A small helical binder faced a mixed chemical problem on this surface of purine nucleoside phosphorylase from Myxococcia. Exposed aromatic and aliphatic side chains lay among charged residues and open loop backbone, so the binder had to cover nonpolar surface without stranding the polar groups beside it.

Target sequence, possibly a single domain: MTVELTQEERLAALREASVVLVSACLFGEACRYDGKSKGSNPVMRALEGKELVPVCPETGAGLGIPRPAVELRGGTGEAVLAGQAQAVVAATGDDRTAAFRYGAELALEAVKRFGVKVAVLKERSPSCGSQGTHVNGQVVRGRGVTAALLHSAGVIILSDEEL

Starting binder, a 77-residue minibinder: MDLKLFERHYNRTQRRIQRYMEKYKKTGDKKDLEDILFYLKRLVSFMRLYYNSEDFDKEVFNKAKNQVIEIYKSVLQ

Computed backbone of the complex, before any changes:
Amino acid sequence: MTVELTQEERLAALREASVVLVSACLFGEACRYDGKSKGSNPVMRALEGKELVPVCPETGAGLGIPRPAVELRGGTGEAVLAGQAQAVVAATGDDRTAAFRYGAELALEAVKRFGVKVAVLKERSPSCGSQGTHVNGQVVRGRGVTAALLHSAGVIILSDEEL
Amino acid sequence: MDLKLFERHYNRTQRRIQRYMEKYKKTGDKKDLEDILFYLKRLVSFMRLYYNSEDFDKEVFNKAKNQVIEIYKSVLQ
């Protein structure tokens, strides 16, 4: 049985971290599928004084802005990484699994390159969601593809909504 | 992002850009230019977050905008 860290333990890790991987839209990059950005005072306060390593797995994988919304089918991010589920365009079913896996690998490469131990990721994303992600048209408990890969590599993940 | 958080994040990043600009002056290295442009994008992102702040100060915003423009002009010569 793997022991998961509590929220307080993950928050403590963030407080101690000097380098943090961050979903790029959380500090104002307009890289979401709809071309918008996301950010908040709690998130920016928690990131103050830290080296910020941006990640946008979807644009890093060459997907455009704007782009159609993607959902997972057949499972959450772990299932996608295991080859048991897919990432697809919600409206059309067009397969984006390879792009999502590649984007996750780019995030992991950044973790290794910059010695990242803690990430703050955008919640309810098929790539970055850490407590909820889109599966079969609904937000379910689980990880997106990038969050799943980073978690398996030992990265401590906080949702933007936990801060 | 409120004014205080904006100024702190912006100024930290601006100081980093100044160090890369000094290095670029010595080296002329394309990688140093790429780093400058990377962090300029981050300043713009912070400005985007600040623009809709309840404590928005037009003079602070315009000063930040002008600094970004001047850096672009400086490195594109």

Nothing was tested at the bench: all structures and all effects on binding were computed predictions.

In the starting model, the binder's first helix ran along the target from N41 to E51, while its second faced target F27, G28, E29, L52 and P54. Each round was compared with the current lead, initially this design.

## Round 1: R12E

The predicted outcome of R12E was a loss of binding, and it was discarded. Binder R12 had rested against target G49 and hydrogen-bonded to its backbone; the variant could not be placed reliably. Glutamate cannot donate that bond and may have been repelled by nearby target E51.

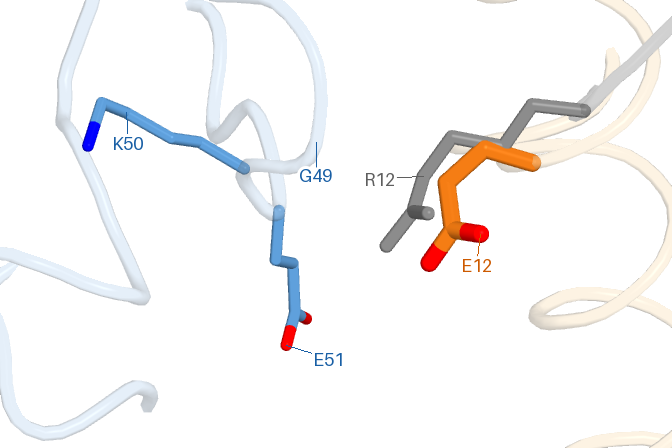
R12E near target G49, K50 and E51, with the old side chain in gray, the new in orange and target residues in blue. The close-ups each come from a single predicted structure, whose polar contacts are dashed; the discussion ignores those that don't recur across predictions.

## Round 2: R12Q/R48M

With R12Q/R48M in place, predicted binding fell sharply, and the lead stood. Binder R12 and R48 had hydrogen-bonded to the backbone of target G49 and G28, respectively. No dependable complex emerged without them, but the two substitutions could not be judged separately.

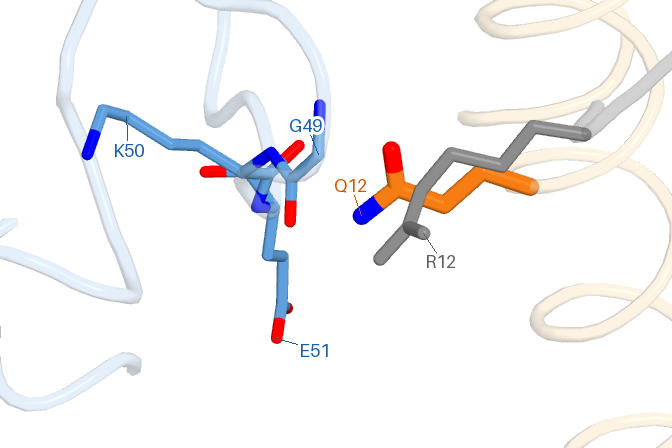
R12Q beside target G49, K50 and E51.

## Round 3: Y39F

Owing to Y39F, the modelled complex strengthened, and this variant became the lead. Binder Y39 had hydrogen-bonded to target E51, whereas F39 packed against target F114. Binder R12 now formed a salt bridge with E51 and binder H9 reached target F27, although contacts with target N41 and E29 were lost. Removing the hydroxyl plausibly let the ring settle on nonpolar surface while leaving E51 to a charged partner.

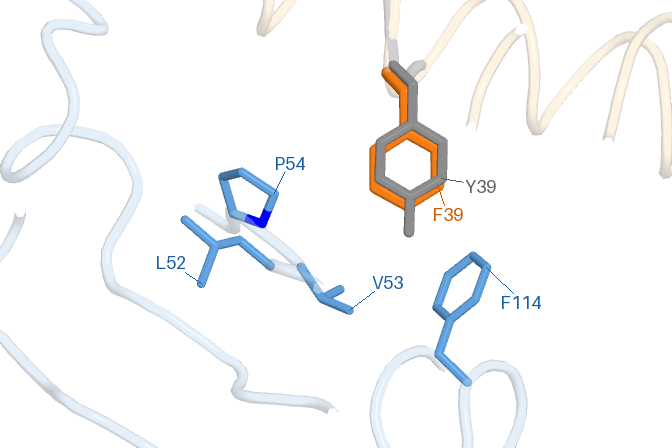
Y39F near target V53, P54 and F114, with the old binder laid onto the new pose.

## Round 4: M1E/H9Y/F46I

When M1E/H9Y/F46I was introduced, the predicted complex was far weaker, and the set was dropped. Binder M1, H9 and F46 had all touched target M44, the latter two also F27, and H9 had hydrogen-bonded to the M44 backbone. Adding charge and reshaping two rings may have disrupted this nonpolar cluster; no credible binding mode remained.

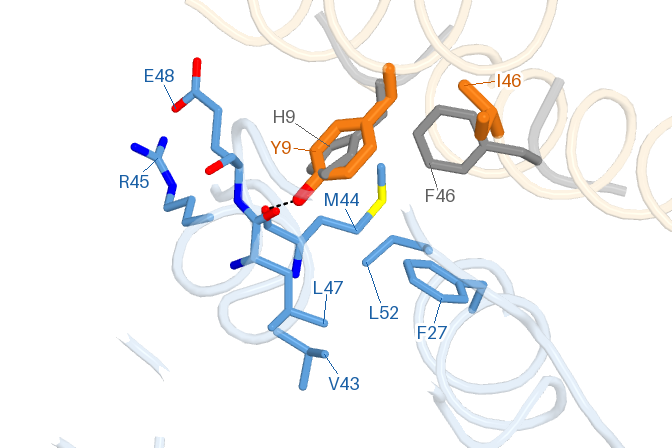
H9Y and F46I around target F27, M44 and L47.

## Round 5: R8S

Under R8S, the modelled interface became weaker, so it was not adopted. The salt bridge from binder R8 to target E48 gave way to a serine hydrogen bond and close packing. Losing the charge pair may have mattered in this background, though contacts with target E29 also shifted.

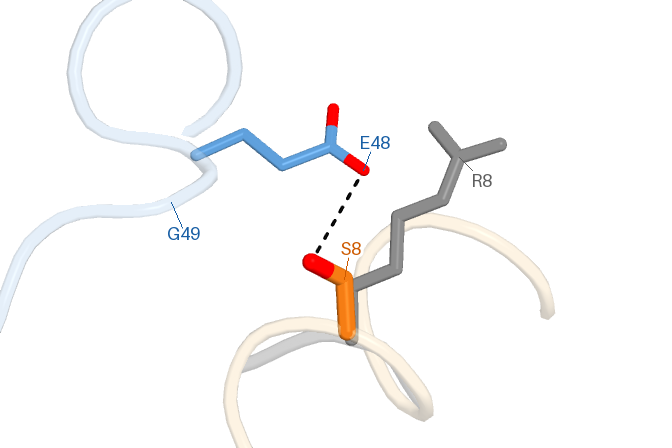
R8S beside target E48 and G49.

## Round 6: L5Y/F46Q

Next to the current lead, the L5Y/F46Q variant was predicted to bind far worse and was rejected. Binder L5 had lain against target M44, R45 and E48, and binder F46 against F27 and M44. The variant's placement was uncertain; either a bulky tyrosine or a polar glutamine could have spoiled the fit around M44.

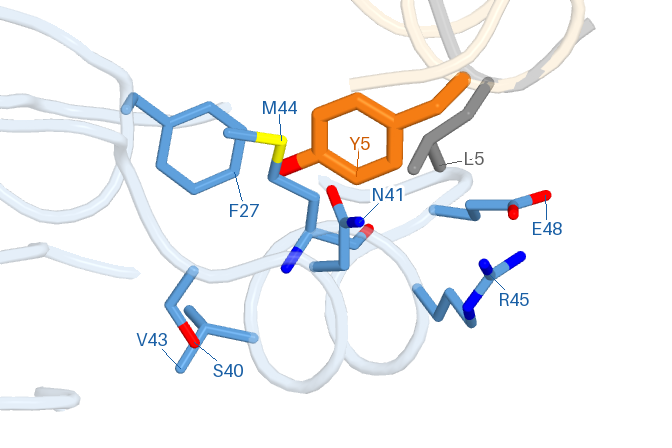
L5Y near target N41, M44, R45 and E48, with the variant laid onto the earlier design's pose.

## Round 7: L40V

The computed outcome of L40V was a large loss of binding, and leucine was retained. Binder L40 had no persistent target contact, so contacts did not explain why the variant lacked a reliable pose. Valine, shorter and less suited to helices, may have disturbed the binder's own fold.

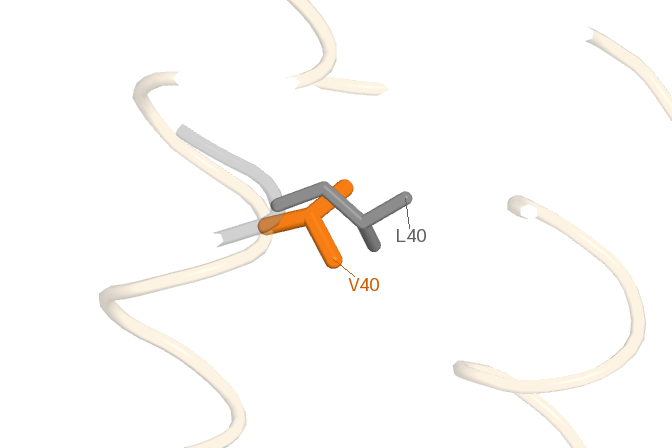
L40V, with no target residue close enough to be drawn.

## Round 8: R12L/R16K/D35W

With R12L/R16K/D35W in place, expected binding fell steeply, leaving the lead unchanged. Binder R12 and R16 had formed salt bridges with target E51, and binder D35 with target R113. Two of these charges were removed and the third reshaped, which together may explain why no convincing complex was found.

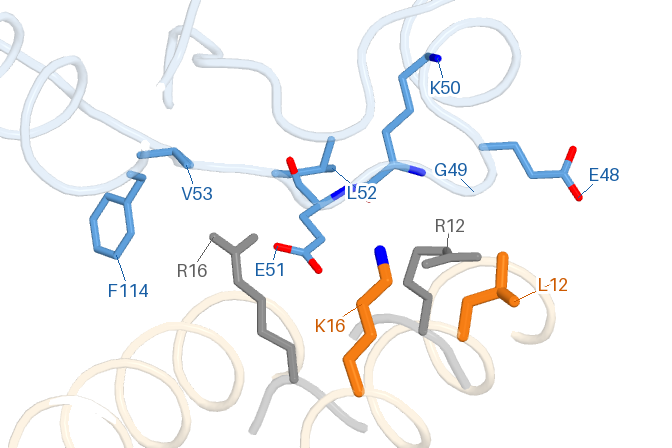
R16K and R12L near target G49, E51, L52 and F114.

## Round 9: D2E

Owing to D2E, the predicted complex weakened greatly, and the variant was set aside. Binder D2 had paired with target R45. Glutamate kept the charge and added only a methylene, yet no pose could be trusted, a result the contacts did not explain.

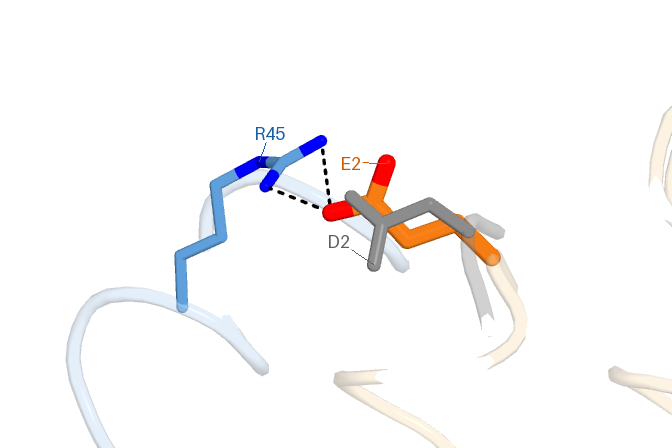
D2E beside target R45.

## Round 10: F38Y

When F38Y was introduced, the modelled complex was weaker, and phenylalanine stayed. Binder F38 had covered target V53 and P54. Tyrosine kept P54 and hydrogen-bonded to its backbone but lost V53, suggesting that the new bond did not repay the lost nonpolar contact.

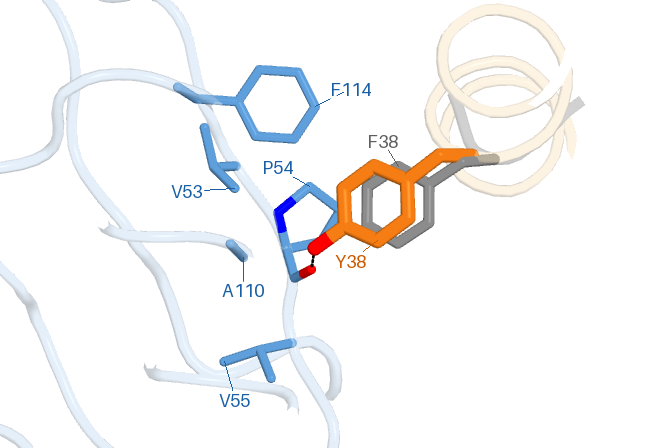
F38Y among target V53, P54 and F114.

## Round 11: D2E/R12M/S45N

Under D2E/R12M/S45N, the predicted interface became stronger, and all three were carried forward. Binder E2 kept the salt bridge to target R45, and binder N45 touched target E29 as serine had. Binder M12 lay against target G49 and E51, giving up arginine's salt bridge and its contact with target K50. No contact clearly explained the gain, and since D2E alone had fared badly, its effect apparently depended on its companions.

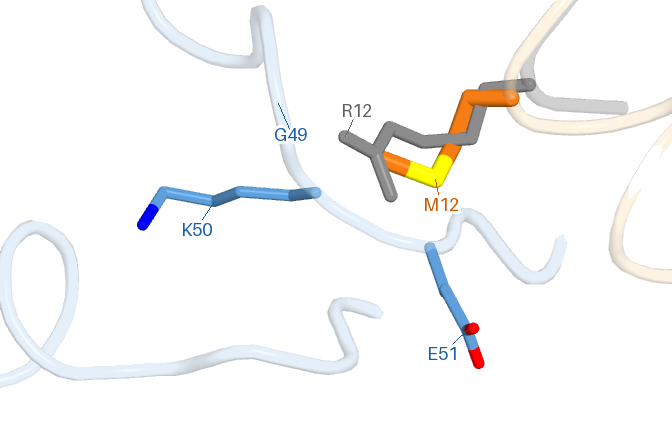
R12M beside target G49, K50 and E51.

## Round 12: M1F

Next to the current lead, the M1F variant was expected to bind much worse and was not kept. Both side chains touched target M44, while binder H9 lost target E48 and binder L5 gained target N41. These small shifts hardly explained so large a drop, though a rigid ring may have fitted less readily than flexible methionine.

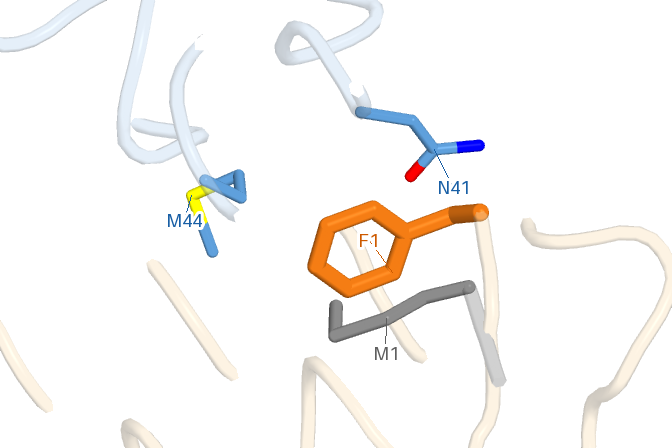
M1F beside target N41 and M44.

## Round 13: R8S/L49A

The predicted outcome of R8S/L49A was a gain in binding, giving a new lead. Binder S8 again replaced the salt bridge to target E48 with a hydrogen bond. Binder A49 kept leucine's contact with target G28 but not with target K38, and binder R42 traded a bond to the target P54 backbone for a salt bridge with E29. Because R8S alone had been unfavorable, the smaller alanine may have eased the fit, but it was never tried alone and the background had changed.

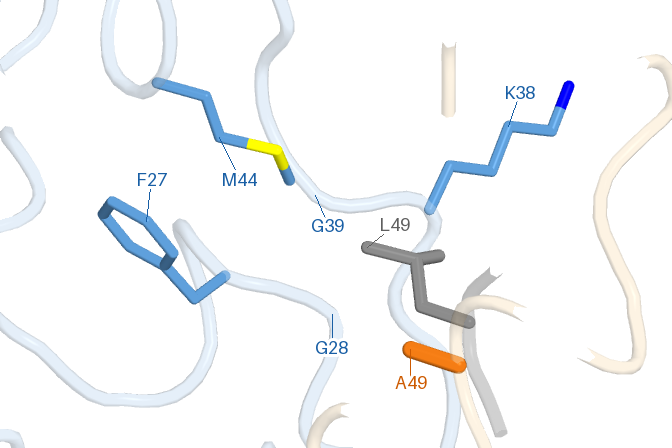
L49A near target F27, G28 and K38.

## Round 14: H9L/F46Y

With H9L/F46Y in place, computed binding fell heavily, and both were discarded. Binder H9 had nestled among target F27, M44 and L47, bonding to the M44 backbone, while binder F46 met F27. Leucine cannot make that bond, and tyrosine brought a hydroxyl toward nonpolar surface; either might account for the absence of a well-defined complex.

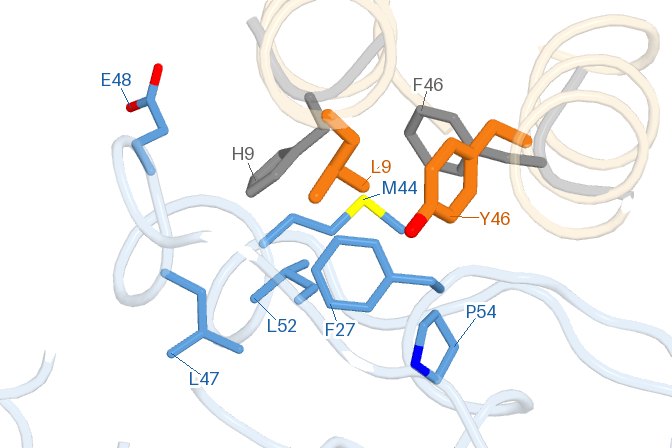
H9L and F46Y near target F27, M44 and L47, with the variant laid onto the earlier design's pose.

## Round 15: N62E

Under N62E, the modelled complex stayed about as strong as before, and the lead stood. Neither side chain, on the binder's third helix, engaged the target consistently. Binder M12 lost contact with target E51 at no evident cost.

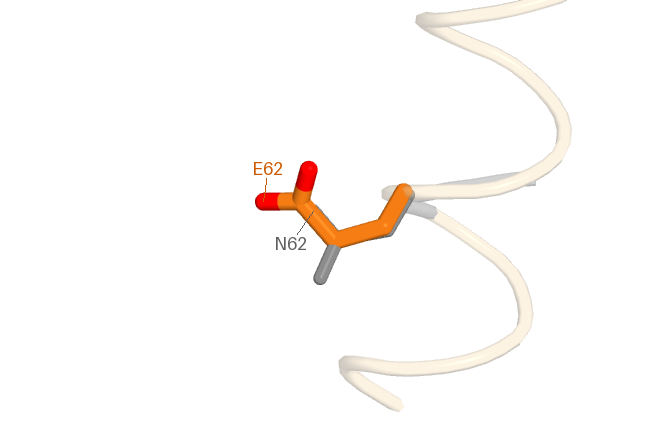
N62E, with no target residue near enough to be drawn.

## Round 16: M12Q

When M12Q was introduced, predicted binding was essentially no different, so methionine remained. Binder Q12 touched target K50 instead of G49 and E51. Its tolerance here suggested that R48M, or the earlier background, had contributed to the loss in round 2.

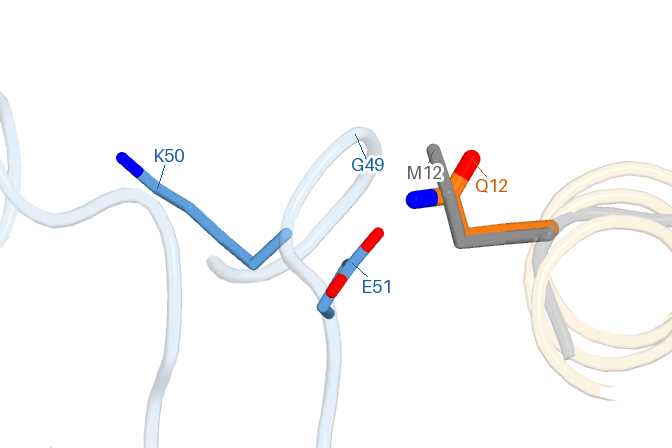
M12Q beside target G49, K50 and E51.

## Round 17: L5I/M12F/K31R

Under L5I/M12F/K31R, the computed interface became weaker, and none was kept. Binder I5 lost leucine's contact with target E48, while binder F12 added target K50. Binder K31 had hydrogen-bonded through backbone to target R113, whereas R31 brought a like charge close to it. That repulsion may have contributed, as may the loss of contacts from binder S8, F38 and F39 to target E48, F114 and V53, respectively.

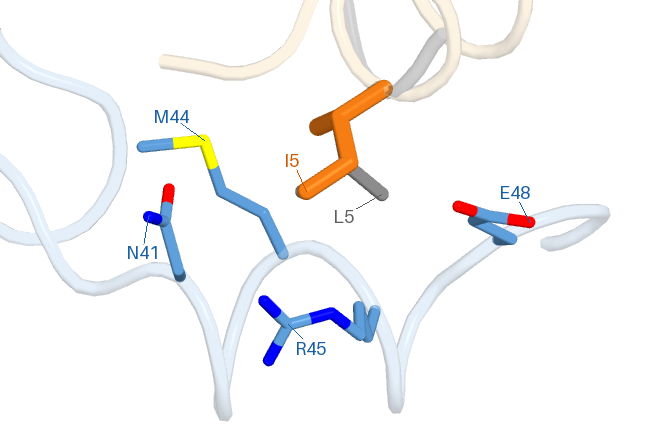
L5I among target N41, M44, R45 and E48.

## Round 18: T13Y/Y20D

Next to the current lead, the T13Y/Y20D variant was predicted to bind better and replaced it. Binder T13 had made no lasting contact, but Y13 reached target P54. Binder D20 gave up tyrosine's contact with target F114, which binder R16 now touched. Binder H9 gained target L52, and binder R42 returned from target E29 to the P54 backbone. An aromatic ring on proline is a favorable pairing and may have helped, though neither substitution was isolated.

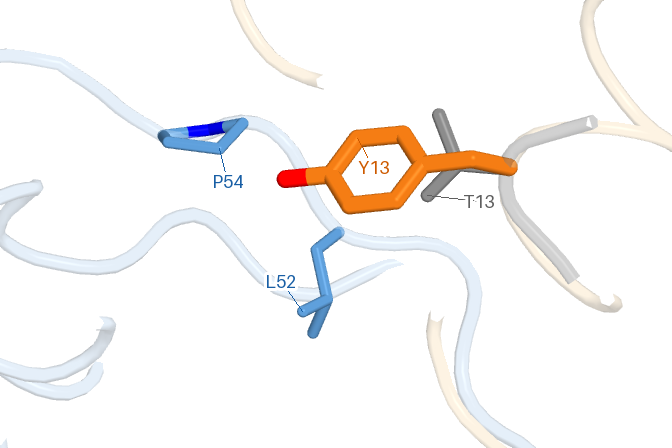
T13Y beside target L52 and P54.

## Round 19: S8R/M12N

The modelled outcome of S8R/M12N was a loss of binding, and the pair was rejected. Binder R8 restored the salt bridge to target E48, and binder N12 touched target G49 as methionine had. However, binder H9, R16 and D32 lost contacts with target L52, E51 and R113, respectively, which may have outweighed the recovered charge pair.

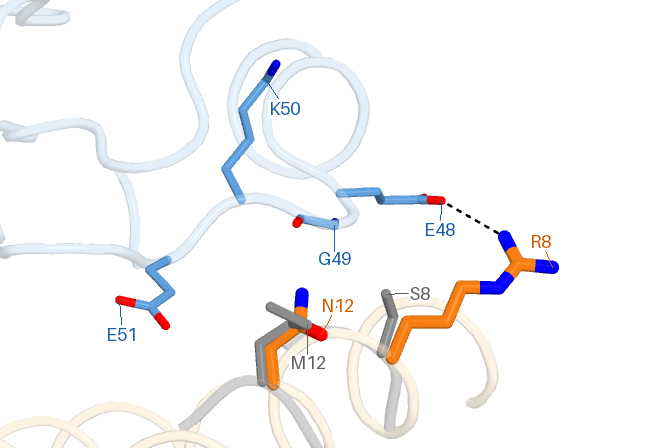
M12N and S8R near target E48, G49 and E51.

## What the predictions favored

The best design came from round 18. It carried D2E/R8S/R12M/T13Y/Y20D/Y39F/S45N/L49A, had a confidently modelled interface and was predicted to bind far better than the starting binder.

Its sequence: MELKLFESHYNMYQRRIQRDMEKYKKTGDKKDLEDILFFLKRLVNFMRAYYNSEDFDKEVFNKAKNQVIEIYKSVLQ

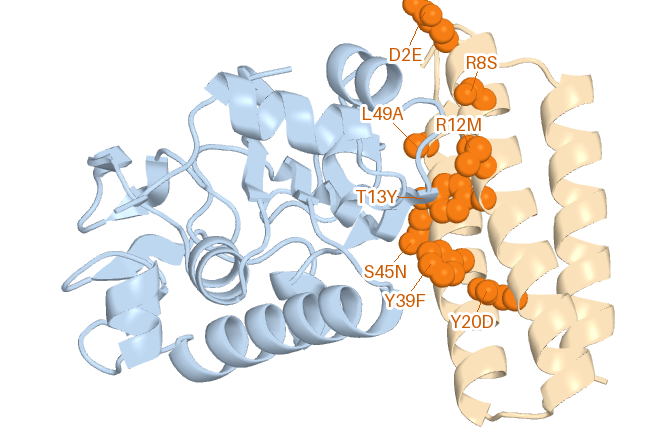
The whole final complex, with the target in pale blue, the binder in pale orange and side chains that differ from the start as orange spheres.

The predictions favored covering two nonpolar patches. Around target F27 and M44, the binder used flexible M1, aliphatic L5, aromatic F46 and H9, which also hydrogen-bonded to the target backbone. Every variant altering these positions fared worse, although only position 1 was changed alone. Around target V53, P54 and F114, phenylalanine was preferred to tyrosine at binder positions 38 and 39, with binder Y13 and R42 engaging P54.

Complementary charges bordered these patches: binder R16 and R19 met target E51, binder D32 and D35 met target R113, and binder E2 met target R45. The best design also placed small S8 against target E48, small A49 against target G28 and polar N45 against target E29, all acquired in combinations. Binder position 12 accepted neutral methionine or glutamine.

The predictions argued against an acid at binder position 12, a ring at position 1, hydroxyls on the rings at 38 and 39, shortening L40 and, more tentatively, arginine at 31 beside target R113. Substitutions at binder positions 2 and 8 were best judged together with the changes that accompanied them.